# A helical minibinder against a DUF2524 family protein

The starting design was a 93-residue minibinder that laid its first helix along the helices of its target, a DUF2524 family protein from Bacillaceae. Helix 3 and an N-terminal loop added contacts alongside.

Target sequence: MVTNNELEHFLNKVQSVVDQGLDELLETKMIRENDPSDYSYIQFQLHELVEESDQLMKKFPDQHEQLSDVQQKIKEIQEVMVKGIF

Starting binder: RRRRRRRIPYRGVLRVMFTLLRFLIDIIMSRIKNGNGSSSSSSAKAIVDIVALSKALDEFEEKDREGEFENEEDLEEVMELLSFFFFRLRRSA

Backbone model:
């Protein structure tokens, strides 16, 4: 159960980054007014999450499947952003 | 400030938003299934909002694949509707 706290904290960070990306897209940044620098910060945060997920997979091998799935989805977001925004 | 630039293509932004919303749904559902919700009433509302958002995403992603978005007004309507579902989910989750 100790691993649940660290995994939960990581998932909270992932959700926070996703929320930030959606906020940039939906609330204040109409398509015509979007600033690529806002998405560069999101990309930086996604990169940090991928690195953290790697470290967590080594530390908690029994959580490898869940962490690998989350990492794959984060990488998918990064790719879609490059193709769609950058 | 970076004006005069042709804005970021609507379809690119829309696809990023689809991807982000799908991932958000996955995270919230995973937390509900693991019993991380604070109350059953709150979880029930979140599930209802997730189902509604997922259905809207299914419809809009299919329209995007089929090239059915003809103009910027269609895309703006989709963005407004998805924004509505997103903020409802945020309040209920």
């Amino acid at each position: 159960m100790v691993t649940n706290n660290e995994l939960e904290h990581f998932l909270n960070k992932v959700q926070s980054v996703v929320d930030q990306g959606l906020d940039e897209l939906l609330e204040t940044k109409m398509i015509r007014e979007n600033d690529p620098s806002d998405y560069s910060y999101i990309q930086f945060q996604l990169h940090e999450l991928v690195e953290e997920s790697d470290q967590l997979m080594k530390k908690f091998p029994d959580q490898h499947e869940q962490l690998s799935d989350v990492q794959q989805k984060i990488k998918e977001i990064q790719e879609v952003m490059v193709k769609g925004i950058f | 400030r970076r004006r005069r630039r042709r804005r970021i293509p609507y379809r690119g932004v829309l696809r990023v938003m689809f991807t982000l919303l799908r991932f958000l749904i996955d995270i919230i559902m995973s937390r509900i299934k693991n019993g991380n919700g604070s109350s059953s009433s709150s979880s029930a509302k979140a599930i209802v909002d997730i189902v509604a958002l997922s259905k809207a995403l299914d419809e809009f992603e299919e329209k995007d694949r089929e090239g059915e978005f003809e103009n910027e007004e269609d895309l703006e309507e989709v963005m407004e509707l998805l924004s509505f579902f997103f903020f409802r989910l945020r309040r209920s989750a």

The binder's V16, L20 and F23 met a hydrophobic surface running from the target's I85 to V14. Around it, binder D26, R31 and R90 formed salt bridges with target K73, E8 and D23, respectively.

All structures and binding outcomes here were computed, with no affinity measurements behind them. Each mutant carried one substitution in the binder and was compared with the template, meaning the best design so far.

## The edges of the interface

V13P replaced a helix 1 valine that only grazed target L25 and G84. Judged against the template, it weakened predicted binding. The proline brushed target L25, N34 and Y39, while binder V16 lost target I85. Lacking a backbone NH, proline may have disturbed the helix.

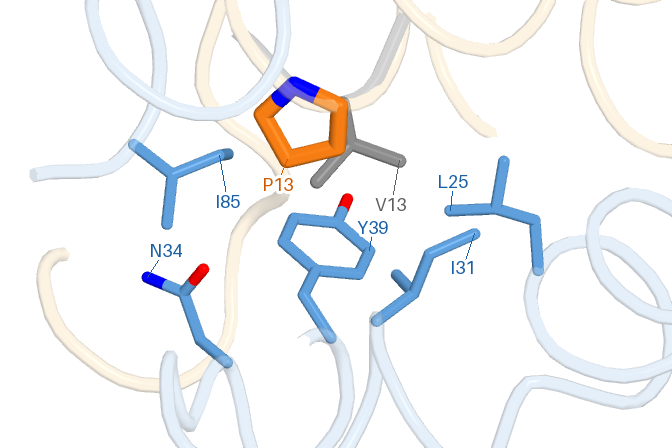
V13P near target L25, N34 and Y39, with the old side chain gray, the new one orange and target residues blue. Throughout, dashed lines are the polar contacts of just the one model drawn; the text goes by what most predictions agree on, which may be fewer bonds.

F86E changed a helix 3 phenylalanine that rested on target L22 and L26. Here, predicted binding suffered. The glutamate kept L22 but lost L26 and lay close to target D19 and D23, so charge repulsion probably compounded the loss of packing.

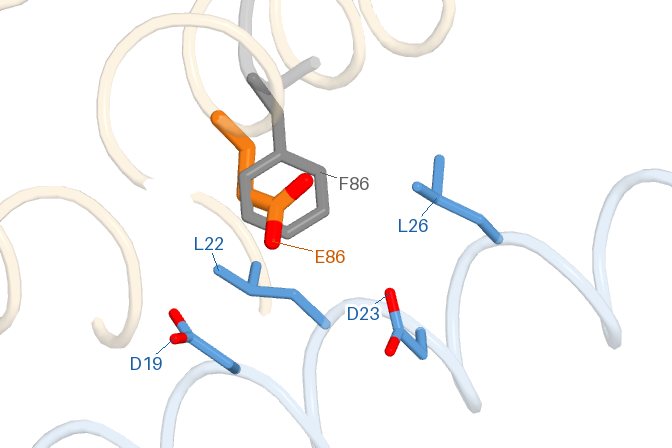
F86E with target D19, L22, D23 and L26.

## The inner face of helix 1

F23W enlarged a ring that sat among target V14, V18, K73, I74 and I77. With it introduced, we saw far looser predicted binding. The mutant could not be placed on the target with confidence, leaving no contacts to interpret. The indole may simply have been too large.

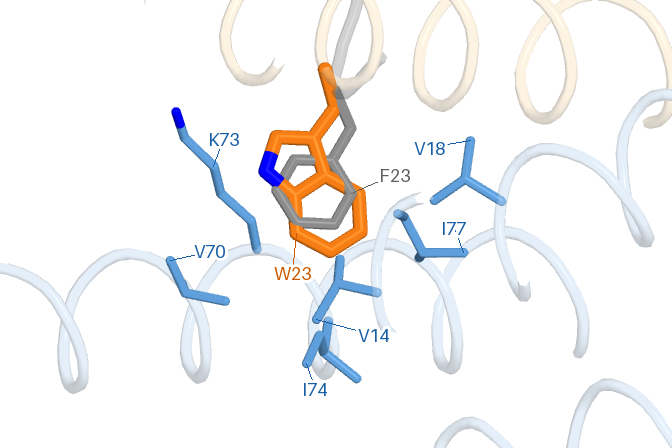
F23W with target V14, V18, V70, K73, I74 and I77.

I27Q replaced an isoleucine lying against target Q15. Relative to the template, it greatly diminished predicted binding. The glutamine only skimmed target L11 and Q15, binder F23 lost target I74, and binder R31 lost its hydrogen bond to Q15. The isoleucine had probably supported both neighbors.

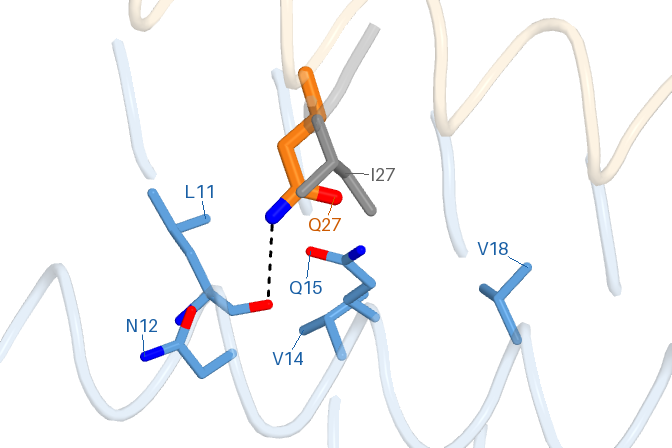
I27Q with target L11, V14, Q15 and V18.

V16L lengthened a side chain touching target L25, V80, M81 and I85. Predicted binding improved, and this mutant became the template. Leucine kept the same partners, perhaps filling the space better, and it generally suits helices better than valine. Elsewhere, binder F23 gained target V70, although binder R31 lost its salt bridge.

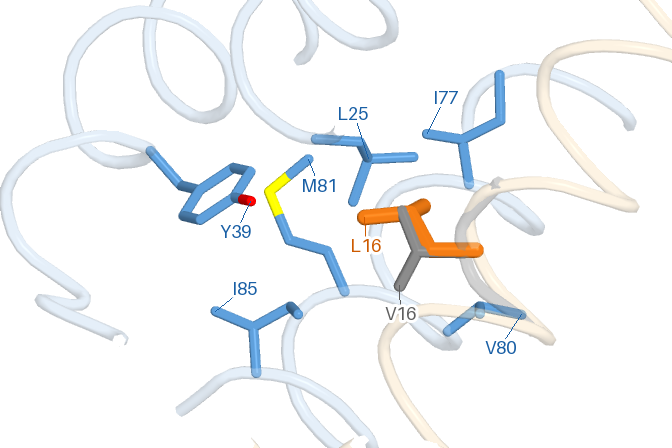
V16L with target L25, V80, M81 and I85.

T19A trimmed a threonine that lay against target E76 and I77. With alanine in place, predicted binding held steady, and the template was retained. Alanine made only glancing contact with target I77 and V80, suggesting that the threonine's packing had contributed little.

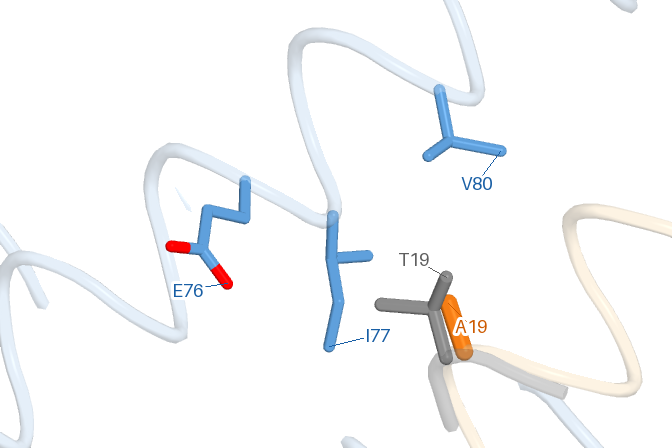
T19A with target E76, I77 and V80.

## Around the target's C-terminus

P9R replaced a loop proline that brushed target G84 and I85. Against the template, it improved predicted binding and was carried forward. The arginine hydrogen-bonded to the backbone of target K83 and F86. Exposed carbonyls where a helix ends welcome positively charged donors, which likely explains the gain.

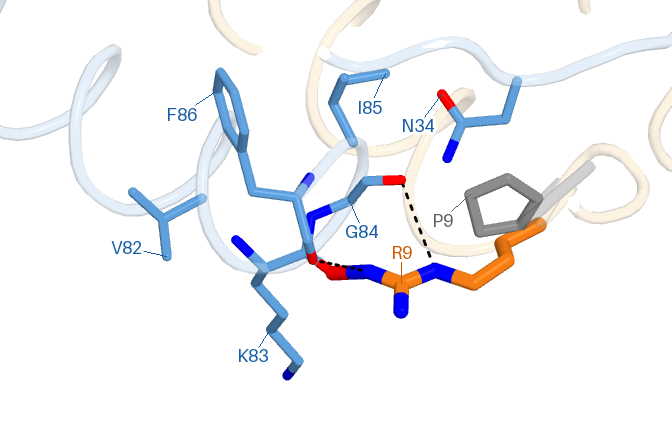
P9R with target K83, G84, I85 and F86.

L16Q put an amide where leucine touched target L25, V80, M81 and I85. Predicted binding suffered badly. Glutamine kept L25 and V80 but lost M81 and I85. Its polar tip was probably costly to bury in such a hydrophobic site.

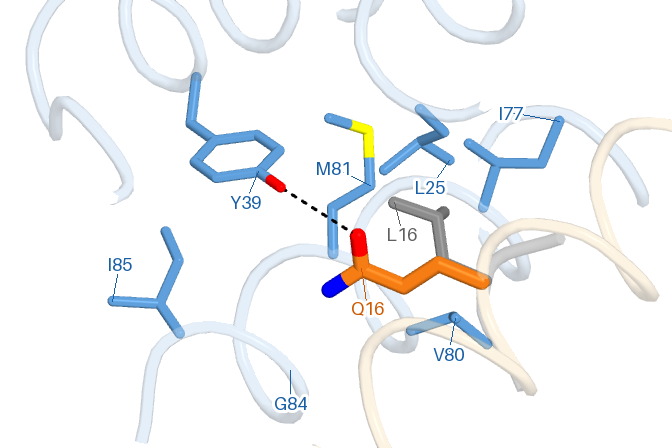
L16Q with target L25, V80, M81 and I85.

G12F added a ring where a helix 1 glycine had scarcely reached target G84. Introducing it gave much looser predicted binding. The phenylalanine did contact target V80, M81 and G84, but binder L16 lost target I85 and binder T19 lost target E76. The added bulk may have wedged the helices apart.

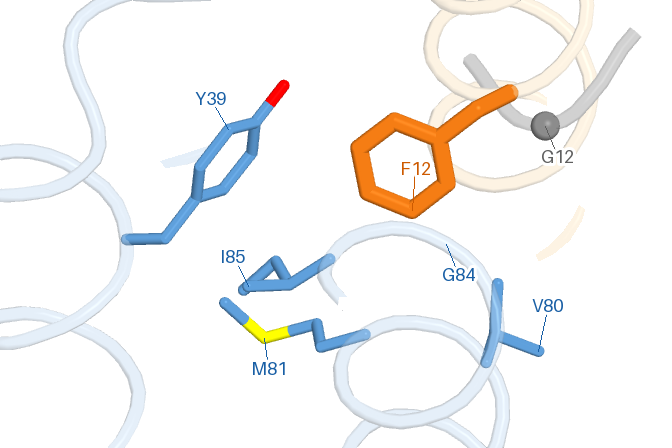
G12F with target V80, M81 and G84.

## Along helices 1 and 3

S30I replaced a helix 1 serine that hydrogen-bonded to target Q66. Compared with the template, it strengthened predicted binding, and it was kept. The isoleucine gave up that bond and settled against target L11, as did binder R31. Covering the leucine was apparently worth more than a hydrogen bond that water could replace.

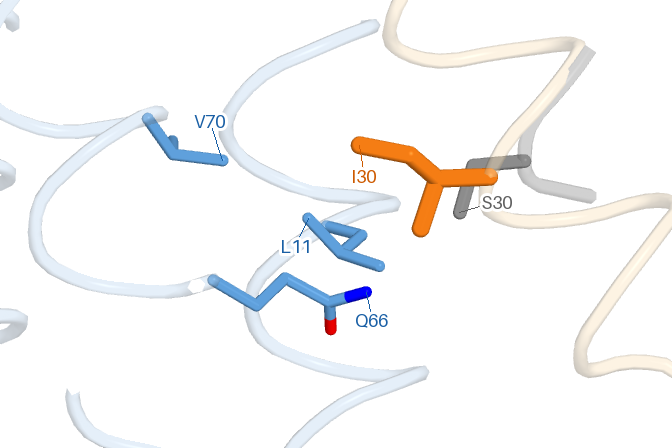
S30I with target L11, Q66 and V70.

L20I moved the branch point of a side chain nestled against target V18, G21, L22 and I77. Predicted binding fell sharply. Isoleucine held L22 and I77 but lost V18 and G21. Glycine leaves a hollow on a helix surface, and leucine's forked tip probably fitted it better.

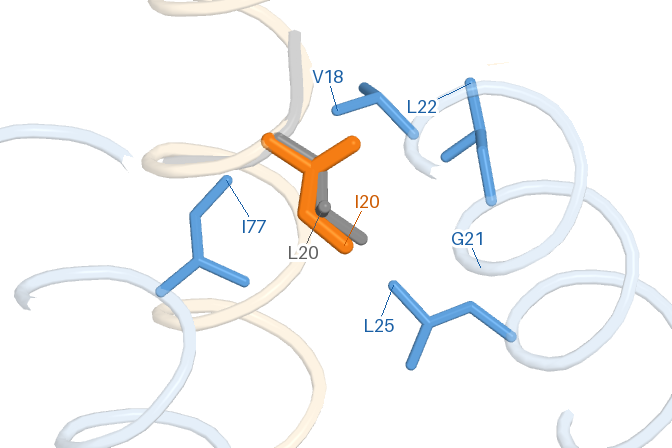
L20I with target V18, G21, L22 and I77.

F87Y added a hydroxyl to a helix 3 ring resting on target L26. With this substitution, we saw steady predicted binding, and the template stood. Tyrosine kept the same contact, its hydroxyl presumably finding room in solvent.

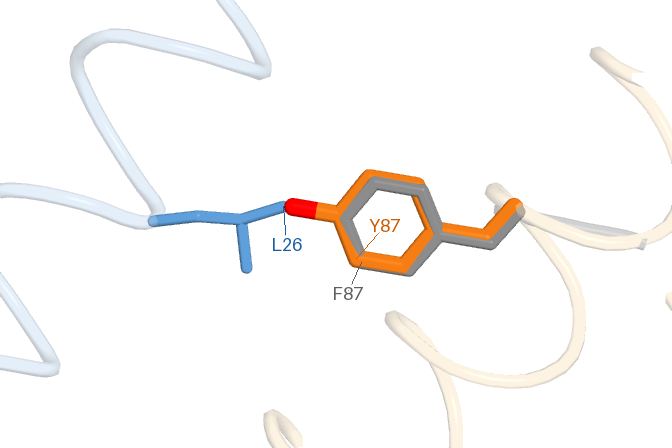
F87Y with target L26.

## The N-terminal loop and helix 1

R9K exchanged the loop arginine, which in this template hydrogen-bonded to the backbone of target F86. It made no appreciable difference to predicted binding and was not adopted. Lysine formed the same bond, suggesting that either long, positive donor would serve.

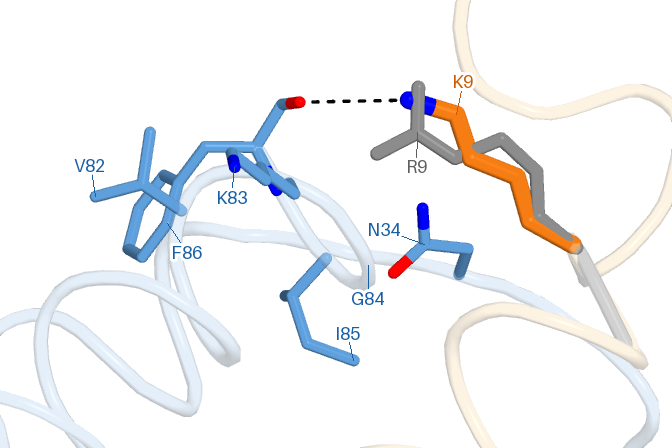
R9K with target K83, G84, I85 and F86.

T19P replaced the threonine beside target E76 and I77. In this case, predicted binding worsened. Proline touched target V80 instead, binder L16 lost target I85, and binder R9 lost its backbone bond. Since alanine had been tolerated, distortion of the helix was a likelier cause than removal of the threonine.

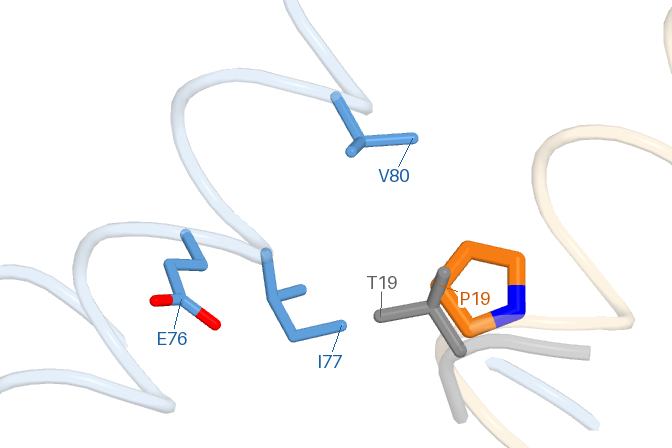
T19P with target E76, I77 and V80.

R6N changed a loop arginine that only grazed target E33 and N34. Introducing it left predicted binding about level, so the template stayed. Asparagine made no lasting contact with the target, but there had apparently been little to lose.

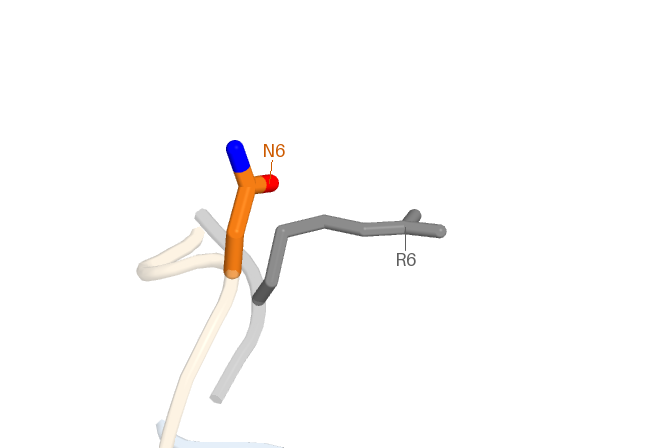
R6N, with no target residue close enough to be drawn.

R15V replaced a helix 1 arginine in marginal contact with target V80. Judged against the template, it brought no real change in predicted binding and was set aside. Valine likewise just brushed V80, consistent with a position largely outside the interface.

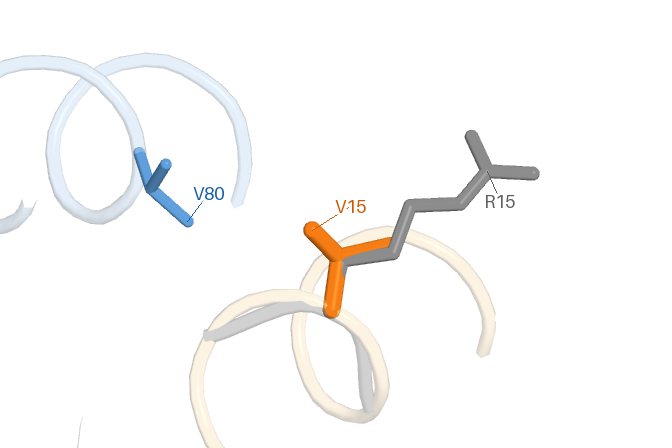
R15V with target V80.

F23I removed the ring held among target V14, V18, V70, K73, I74 and I77. Predicted binding deteriorated greatly. Isoleucine reached only V18, K73 and I74, and the binder shifted, losing target contacts made by its I8 and R9. Taken with the tryptophan mutant, this suggested a site closely matched to phenylalanine's size and shape.

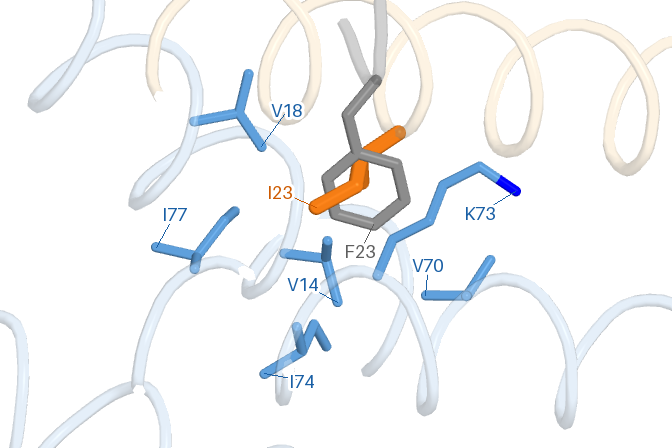
F23I with target V14, V18, V70, K73, I74 and I77.

I8L altered a loop isoleucine lying against target T28 and R32. With leucine there, predicted binding was essentially steady, and the template was unchanged. Leucine kept R32 but lost T28, while binder R6 gained target N34 and P36. The loop probably had enough freedom to adjust.

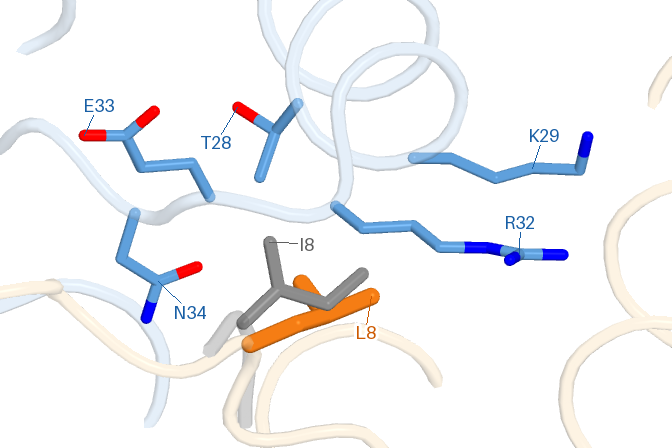
I8L with target T28, K29, R32, E33 and N34.

## The whole interface

The best design overall combined V16L, P9R and S30I. It was predicted to bind far better than the starting design, with a confidently modelled interface.

Final binder: RRRRRRRIRYRGVLRLMFTLLRFLIDIIMIRIKNGNGSSSSSSAKAIVDIVALSKALDEFEEKDREGEFENEEDLEEVMELLSFFFFRLRRSA

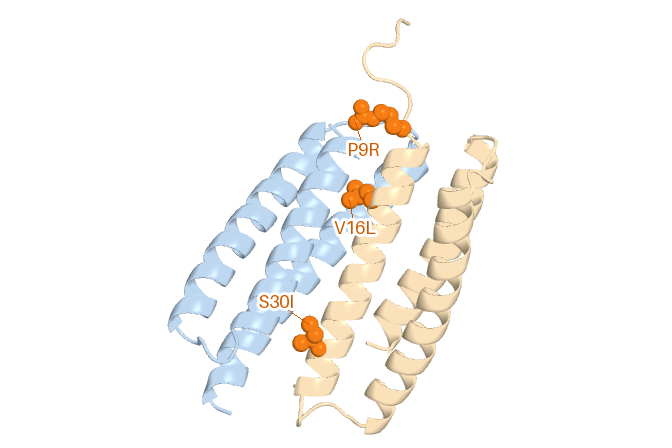
The final complex, with the target pale blue, the binder pale orange and side chains that differ from the start as orange spheres.

The predictions favored a closely fitted hydrophobic face on binder helix 1. This meant leucine at 16 against target L25, V80, M81 and I85, leucine at 20 over target G21, and phenylalanine at 23 between target V14 and I77. Isoleucines at binder positions 27 and 30 extended that face toward target Q15 and L11.

Around this core, the models favored arginine or lysine at binder position 9 for the target's C-terminal backbone, and phenylalanine at binder position 86 against target L22 and L26. The salt bridges from binder D26, R31 and R90 were present in the final model, though those positions were never varied. Binder positions 6, 8, 15 and 87 tolerated the substitutions tried, and 19 accepted alanine.

The predictions argued against proline at binder positions 13 and 19, a bulky ring at 12, glutamine at 16 or 27, and negative charge near target D19 and D23. At binder positions 20 and 23, even hydrophobic replacements were strongly disfavored, so shape appeared to matter as much as chemistry.